The target is the L-rhamnose-binding lectin ELEL-1-like from Branchiostoma, possibly just one domain of it.

Target sequence: MKTFVVLAFVLAAFFAPSEQLNIVTCEHRTMVLTCGAEEEMVVVAANYGRTSSSPCGGPIQNLRCYAGNSLRIVRNDCNGKSACRVTASNAVFGDPCVGTFKYLEVSYYCRRPL

Starting minibinder: GGSSSRRRRFTREQIELVIQFFRQKDSPYAQQIADMLEEDLENGRDVAEDAEEFVEFYAATGDPHARRVLEIIRQQQ

Structure prediction before any mutation:
């Protein structure tokens, strides 16, 4: 995973502290998000779609492809957990752009709960 | 019952300040945050913990407006 690309992508104005995690998972695969056992994740950005030609290959007809429900779905599944799995699929997120091969991109960090 | 962190009670005005902070960002990701908070607020769900989490993250990345918003919502009357 290319760190500078992820930092520029999600937090364009500023970069997060060293604990920010960014992960991309191609359509039809399952994303695995993890923190340490004593930590919980806080999901701060998510998108199922395509905003770049670089990840995952496949047919590309749309580079402005956003599933607007992405953040809610990923937070509902993952926020507050030390590990979770999210399938990058139209079944989970809907199809925001028919004919474009999509990916799920998530930014999160881990913190100790109080 | 809940944890002590659930005791953060923001006024509606404070929550709307957070929503407007994200609405002012030229970013689809910030718009998703604003949409989620606004929908939850309209449906009567407690948004305070989520709103604080998002603002805390933006403040930690060096956004000075986020830091100011965080200070305002944490100042207790």
């Amino acid at each position: 995973m290319k760190t500078f690309v992820v930092l520029a992508f999600v937090l364009a104005a500023f970069f997060a502290p060293s604990e920010q995690l960014n992960i991309v998972t191609c359509e039809h695969r399952t994303m695995v998000l993890t923190c340490g056992a004593e930590e919980e994740m806080v999901v701060v950005a998510a998108n199922y779609g395509r905003t770049s030609s670089s990840p995952c290959g496949g047919p590309i007809q749309n580079l402005r492809c956003y599933a607007g429900n992405s953040l809610r779905i990923v937070r509902n599944d993952c926020n507050g957990k030390s590990a979770c799995r999210v399938t990058a699929s139209n079944a989970v997120f809907g199809d925001p752009c028919v004919g474009t091969f999509k990916y799920l991109e998530v930014s999160y960090y881990c913190r100790r709960p109080l | 019952g809940g944890s002590s962190s659930r005791r953060r009670r923001f006024t509606r005005e404070q929550i709307e300040l957070v929503i407007q902070f994200f609405r002012q960002k030229d970013s689809p990701y910030a718009q998703q945050i604003a949409d989620m908070l606004e929908e939850d607020l309209e449906n009567g769900r407690d948004v305070a913990e989520d709103a604080e989490e998002f603002v805390e993250f933006y403040a930690a990345t060096g956004d000075p407006h986020a830091r100011r918003v965080l200070e305002i919502i944490r100042q207790q009357q």

Every structure here was computed rather than measured, as was every verdict on whether a mutation helped, hurt or left binding alone.

The first design made the mutation M36L in the binder's second helix, where Met36 lay against the target's Arg72 and Arg75 and formed a backbone hydrogen bond to Arg72. Computed binding went down. Leucine kept its hold on Arg72 and touched Leu71 in place of Arg75, while the binder's Tyr29 and Gln32 found new hydrogen bonds. A branched side chain may fit this stretch of target helix less well than long, flexible methionine.

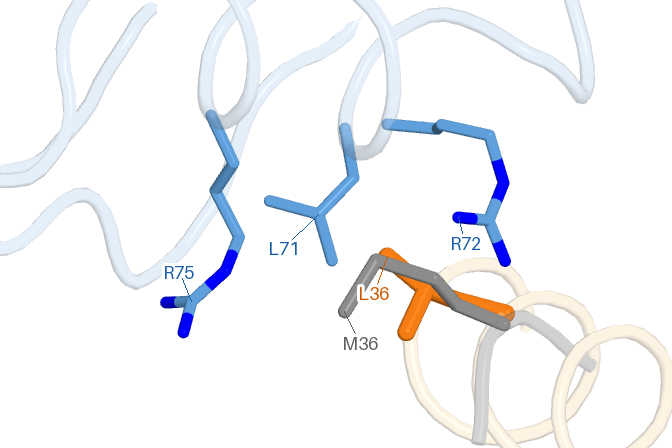
M36L beside Leu71, Arg72 and Arg75, with the old side chain in gray, the new one in orange and target residues in blue. These views use one predicted model apiece and draw its polar contacts as dashes; the text goes by what most predictions agree on, which may be fewer bonds.

In the third helix, F57L replaced a phenylalanine that rested on the target's Gln20, Val44 and Tyr109. This design came out far behind in the prediction. Leucine reached only Val44, and the binder's Glu53 lost contact with Val42. The broad aromatic ring probably covered a surface that leucine could not fill.

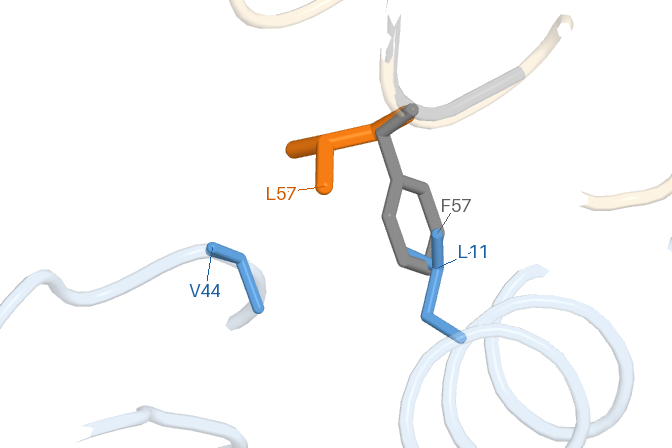
F57L near target Leu11 and Val44, with the old binder laid onto the new pose.

G62Y put a tyrosine at a loop position where glycine had no lasting contact with the target. It was predicted to bind worse. The tyrosine met the target's Val10, but the binder settled into a different position. Glycine allows backbone angles that other residues find costly, and this loop may depend on them.

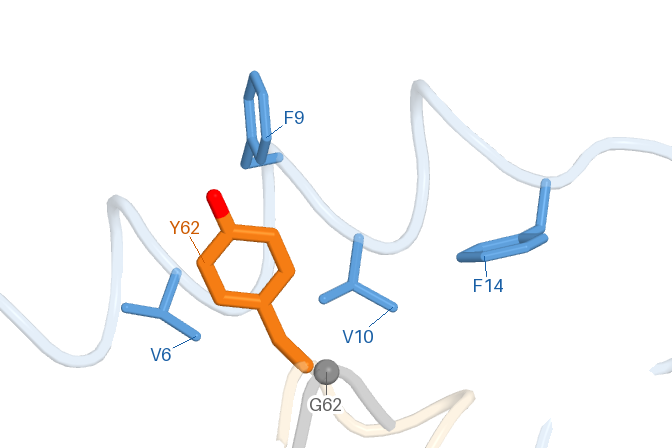
G62Y with target Val6, Phe9, Val10 and Phe14.

D40N removed the charge from a second-helix aspartate that formed a salt bridge with the target's Arg72. Computed binding fell sharply. Asparagine found no stable partner, the binder moved, and its Met36 lost the backbone hydrogen bond to Arg72. Since the two side chains are almost the same size, the negative charge was probably what mattered.

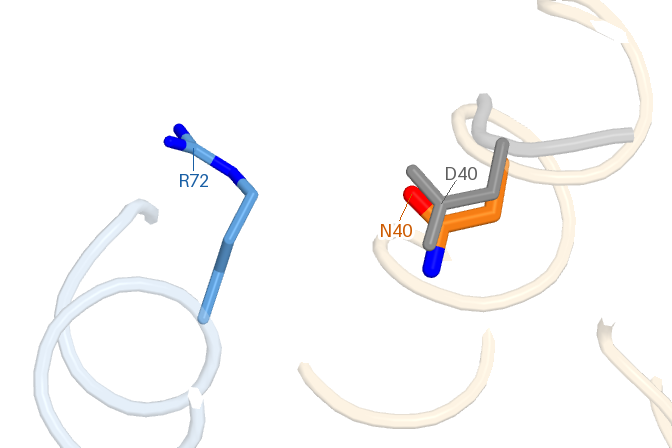
D40N and target Arg72.

G62R returned to the loop glycine that stood clear of the target. The mutation was predicted to be deleterious. Arginine made no consistent contact, and the binder again changed position. That such different side chains both did harm suggests the loop favors glycine itself.

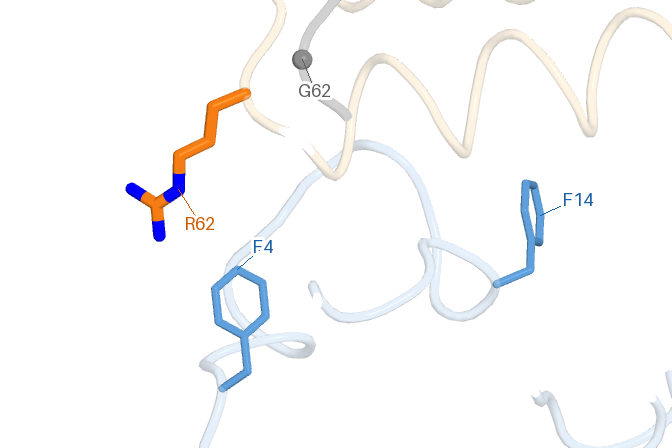
G62R with target Phe4 and Phe14.

E49K reversed the charge of a third-helix glutamate that only grazed the target's Arg111. It came out ahead in the prediction and became the working design. The lysine sat near Arg111, an arrangement that should be repulsive, so its own contacts do not explain the gain. Elsewhere, the binder's Met36 picked up a contact with Leu71.

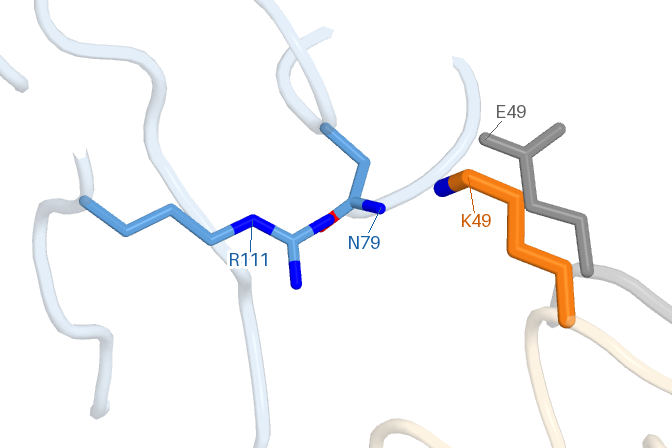
E49K beside target Asn79 and Arg111.

The next design combined E39R and F57L. Glu39 had formed a salt bridge with the target's Arg72, and Phe57 had covered Gln20, Val44 and Tyr109. The pair was predicted to bind far worse. Arg39 turned to the target's Gly68 and hydrogen-bonded to its backbone, while Leu57 touched only Tyr109. The binder shifted, losing contacts with Tyr66, Asn47 and the backbone of Leu71. Giving up the salt bridge may have hurt, but F57L had been very costly alone, so the share due to E39R is unknown.

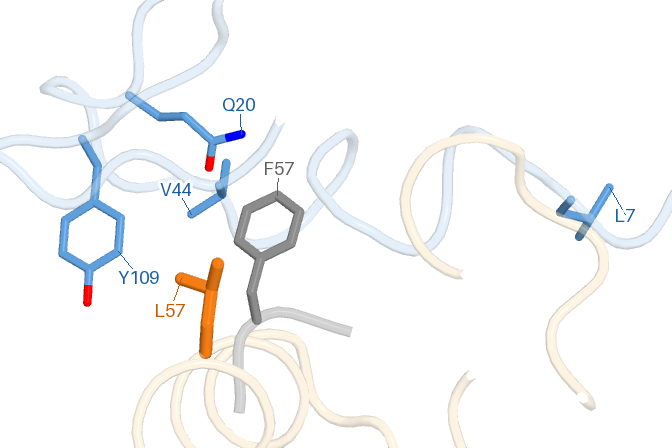
F57L with target Leu7, Gln20, Val44 and Tyr109.

F54L trimmed a third-helix phenylalanine lying against the target's Val44, Leu71 and Arg75. Computed binding went up, and the mutation joined E49K in the working design. Leucine stayed on Val44 and Arg75 but let go of Leu71, and the binder's Gln32 and Met36 also gave up some contact. The gain is not evident from these contacts, though the ring may have been too bulky for the space.

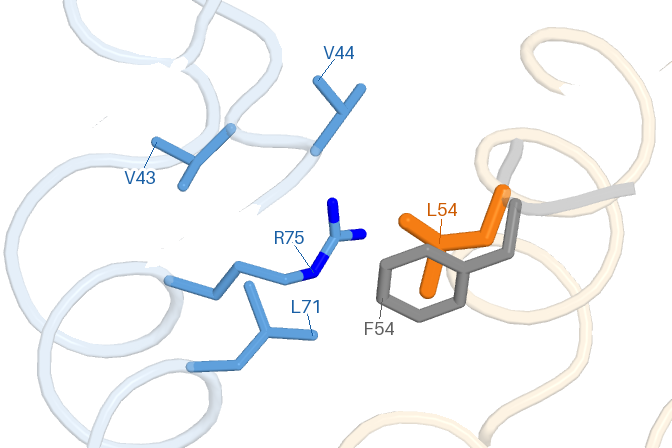
F54L among target Val43, Val44, Leu71 and Arg75.

D26N neutralized a loop aspartate with no regular partner on the target. It was predicted to be neutral and was not kept. Asparagine stayed clear of the target too, so the charge here seemed to matter little.

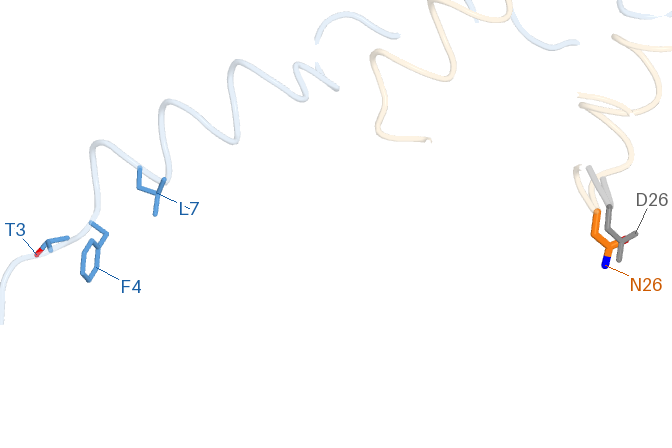
D26N with target Thr3, Phe4 and Leu7.

Y29N and D35N were made together in the second helix. Tyr29 had been leaning on the target's Asn47 and Tyr66, while Asp35 just brushed Arg72. This design was predicted to bind better, and both mutations were carried forward. Asn29 hydrogen-bonded to the backbone of Val44 and touched Ala45, whereas Asn35 remained at the fringe of Arg72. The binder's Gln32 gained a hydrogen bond to the backbone of Ser70 and regained its packing against Leu71. A short polar residue pairing with the target's strand is a plausible explanation, but neither mutation was tested alone.

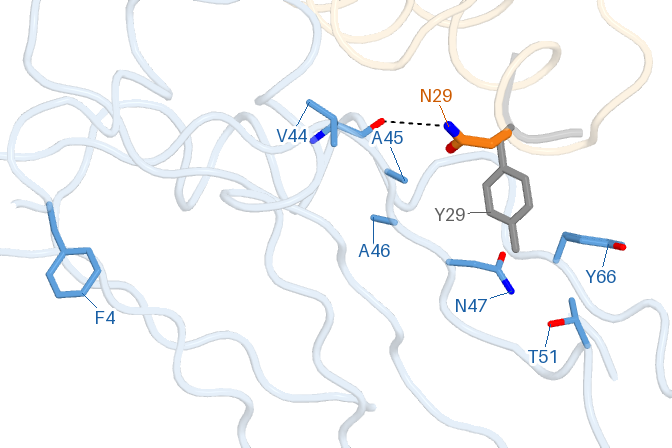
Y29N with target Phe4, Val44, Ala45, Ala46, Asn47, Thr51 and Tyr66.

Next came N35H with F57L, changing the asparagine at the edge of the target's Arg72 and the phenylalanine over Gln20, Val44 and Tyr109. Computed binding went down. His35 made no lasting contact, and Leu57 moved onto Pro17 and Val42 while keeping Tyr109. As the binder repositioned, its Pro28 left Tyr66 and its Gln32 lost Gly68 and Ser70. The result fit a need for the ring at position 57, although the histidine may have contributed.

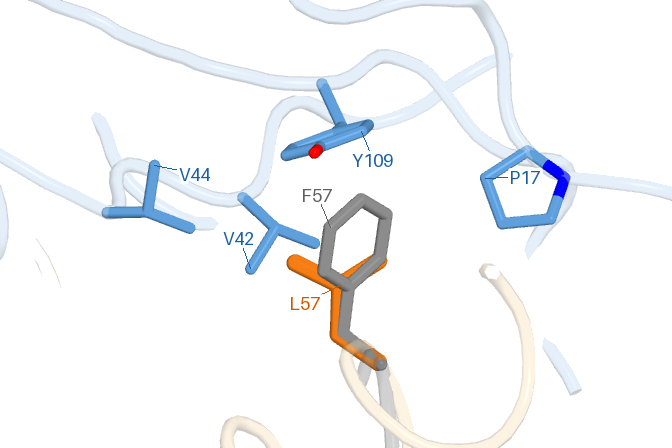
F57L near target Pro17, Val42, Val44 and Tyr109, with the old binder laid onto the new pose.

M36I and L54I placed isoleucine at two hydrophobic positions. Met36 had been touching the target's Leu71 and Arg72, and Leu54 had been touching Val44. The design fell far behind in the prediction. Ile36 kept both partners and added a backbone hydrogen bond to Arg72, but Ile54 left Val44 and scarcely reached Arg75. The binder's Gln32 also lost its bond to Ser70. Isoleucine branches close to the backbone, which may have spoiled the fit at either position or both.

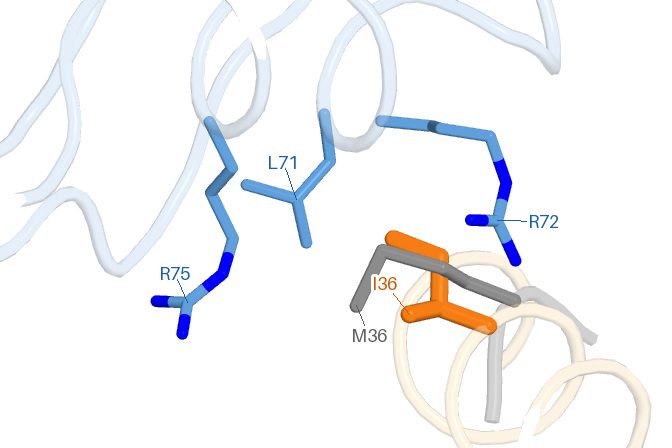
M36I beside target Leu71, Arg72 and Arg75.

P28G removed a second-helix proline that sat against the target's Tyr66. It was predicted to be deleterious. Glycine made no dependable contact, and the bond from the binder's Gln32 to Ser70 disappeared. The likely costs were lost packing on the tyrosine and a floppier helix.

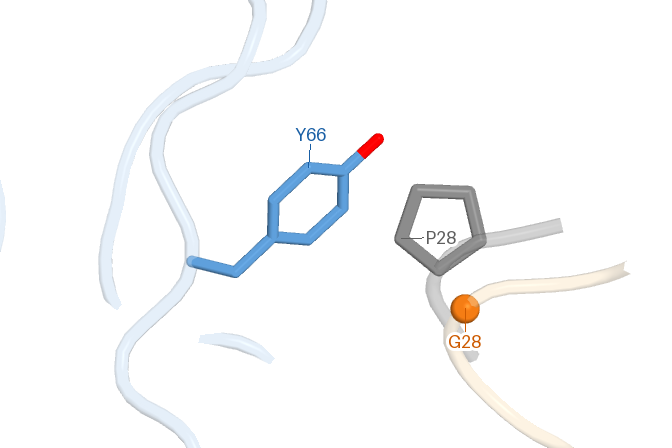
P28G and target Tyr66.

D50L swapped out a third-helix aspartate that both lay against the target's Arg75 and formed a salt bridge with it. The design was predicted to bind worse. Leucine preserved the packing but could not pair with the charge, and the binder's Gln32 slipped off Leu71. Contact with this arginine was apparently not enough without the acid.

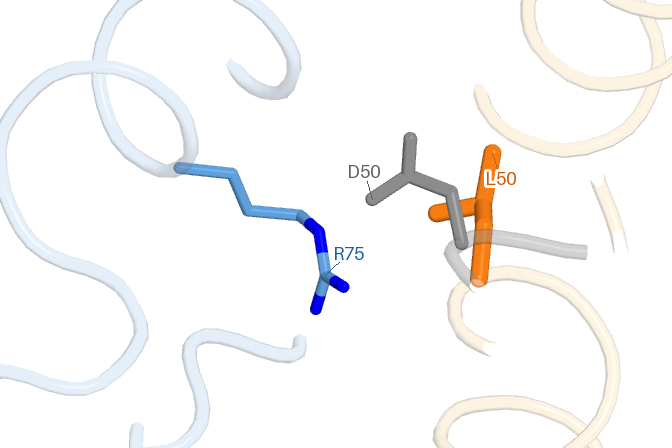
D50L and target Arg75.

T61V replaced a third-helix threonine that touched the target's Pro17. Computed binding stayed about level, and the working design was unchanged. Valine did not maintain the contact, which suggests it had contributed little.

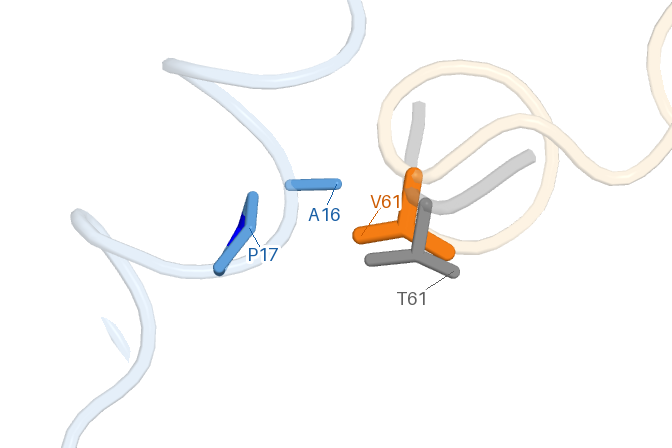
T61V near target Ala16 and Pro17.

P28Y offered an aromatic ring in place of the proline on the target's Tyr66. The mutation was predicted to be neutral and was not adopted. Tyrosine kept that contact, while the binder's Gln32 lost touch with Gly68. Taken with P28G, this suggests that position 28 needed a side chain to meet Tyr66 but gained nothing from extra bulk.

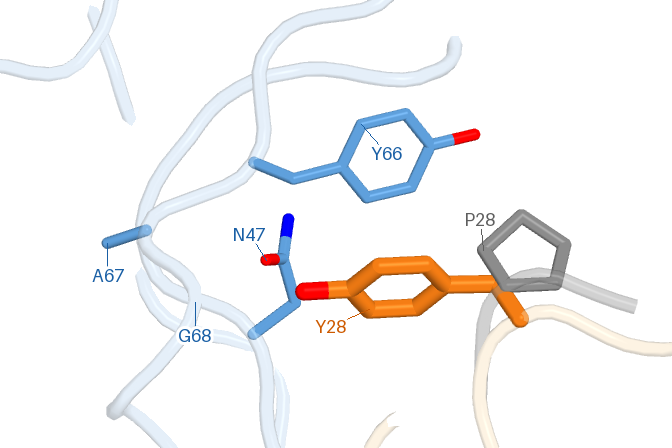
P28Y with target Asn47, Tyr66, Ala67 and Gly68.

The best design overall carried Y29N, D35N, E49K and F54L. It was predicted to bind far better than the starting minibinder, with a confidently modelled interface.

Final sequence: GGSSSRRRRFTREQIELVIQFFRQKDSPNAQQIANMLEEDLENGRDVAKDAEELVEFYAATGDPHARRVLEIIRQQQ

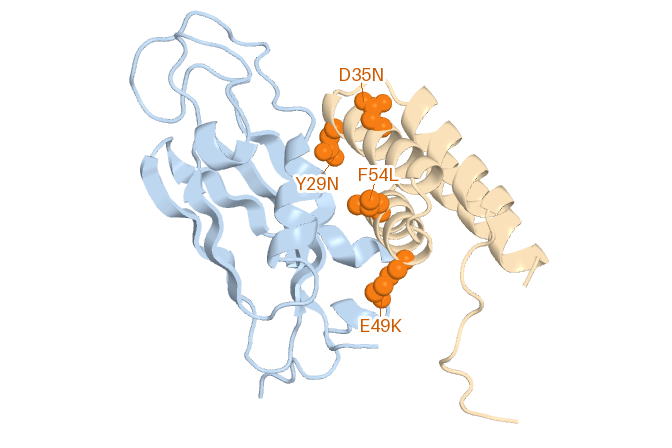
The final complex, with the target in pale blue, the binder in pale orange and the side chains that differ from the start as orange spheres.

For this target, the predictions favor acidic side chains facing its arginines. Binder Asp40 and Glu39 paired with Arg72, Asp50 with Arg75, and Glu53 with both Arg75 and Arg111. The evidence was strongest for Asp40 and Asp50, where removing the charge alone lowered computed binding. Lysine was favored over glutamate at position 49, for reasons the contacts left unclear.

Around the target's Val44 and Leu71, the predictions favor hydrophobic residues of particular shapes: phenylalanine at binder position 57, the smaller leucine at 54 and flexible methionine at 36. The best model also had Ile33 on Leu71, proline at 28 against Tyr66, and the amides of Asn29 and Gln32 positioned for hydrogen bonds to the target's backbone. Positions 26 and 61 tolerated the conservative changes tried. The predictions argue against neutralizing Asp40 or Asp50, putting leucine at 36 or 57, using isoleucine at 36 and 54 together, stripping position 28 to glycine, or replacing Gly62 with a large side chain.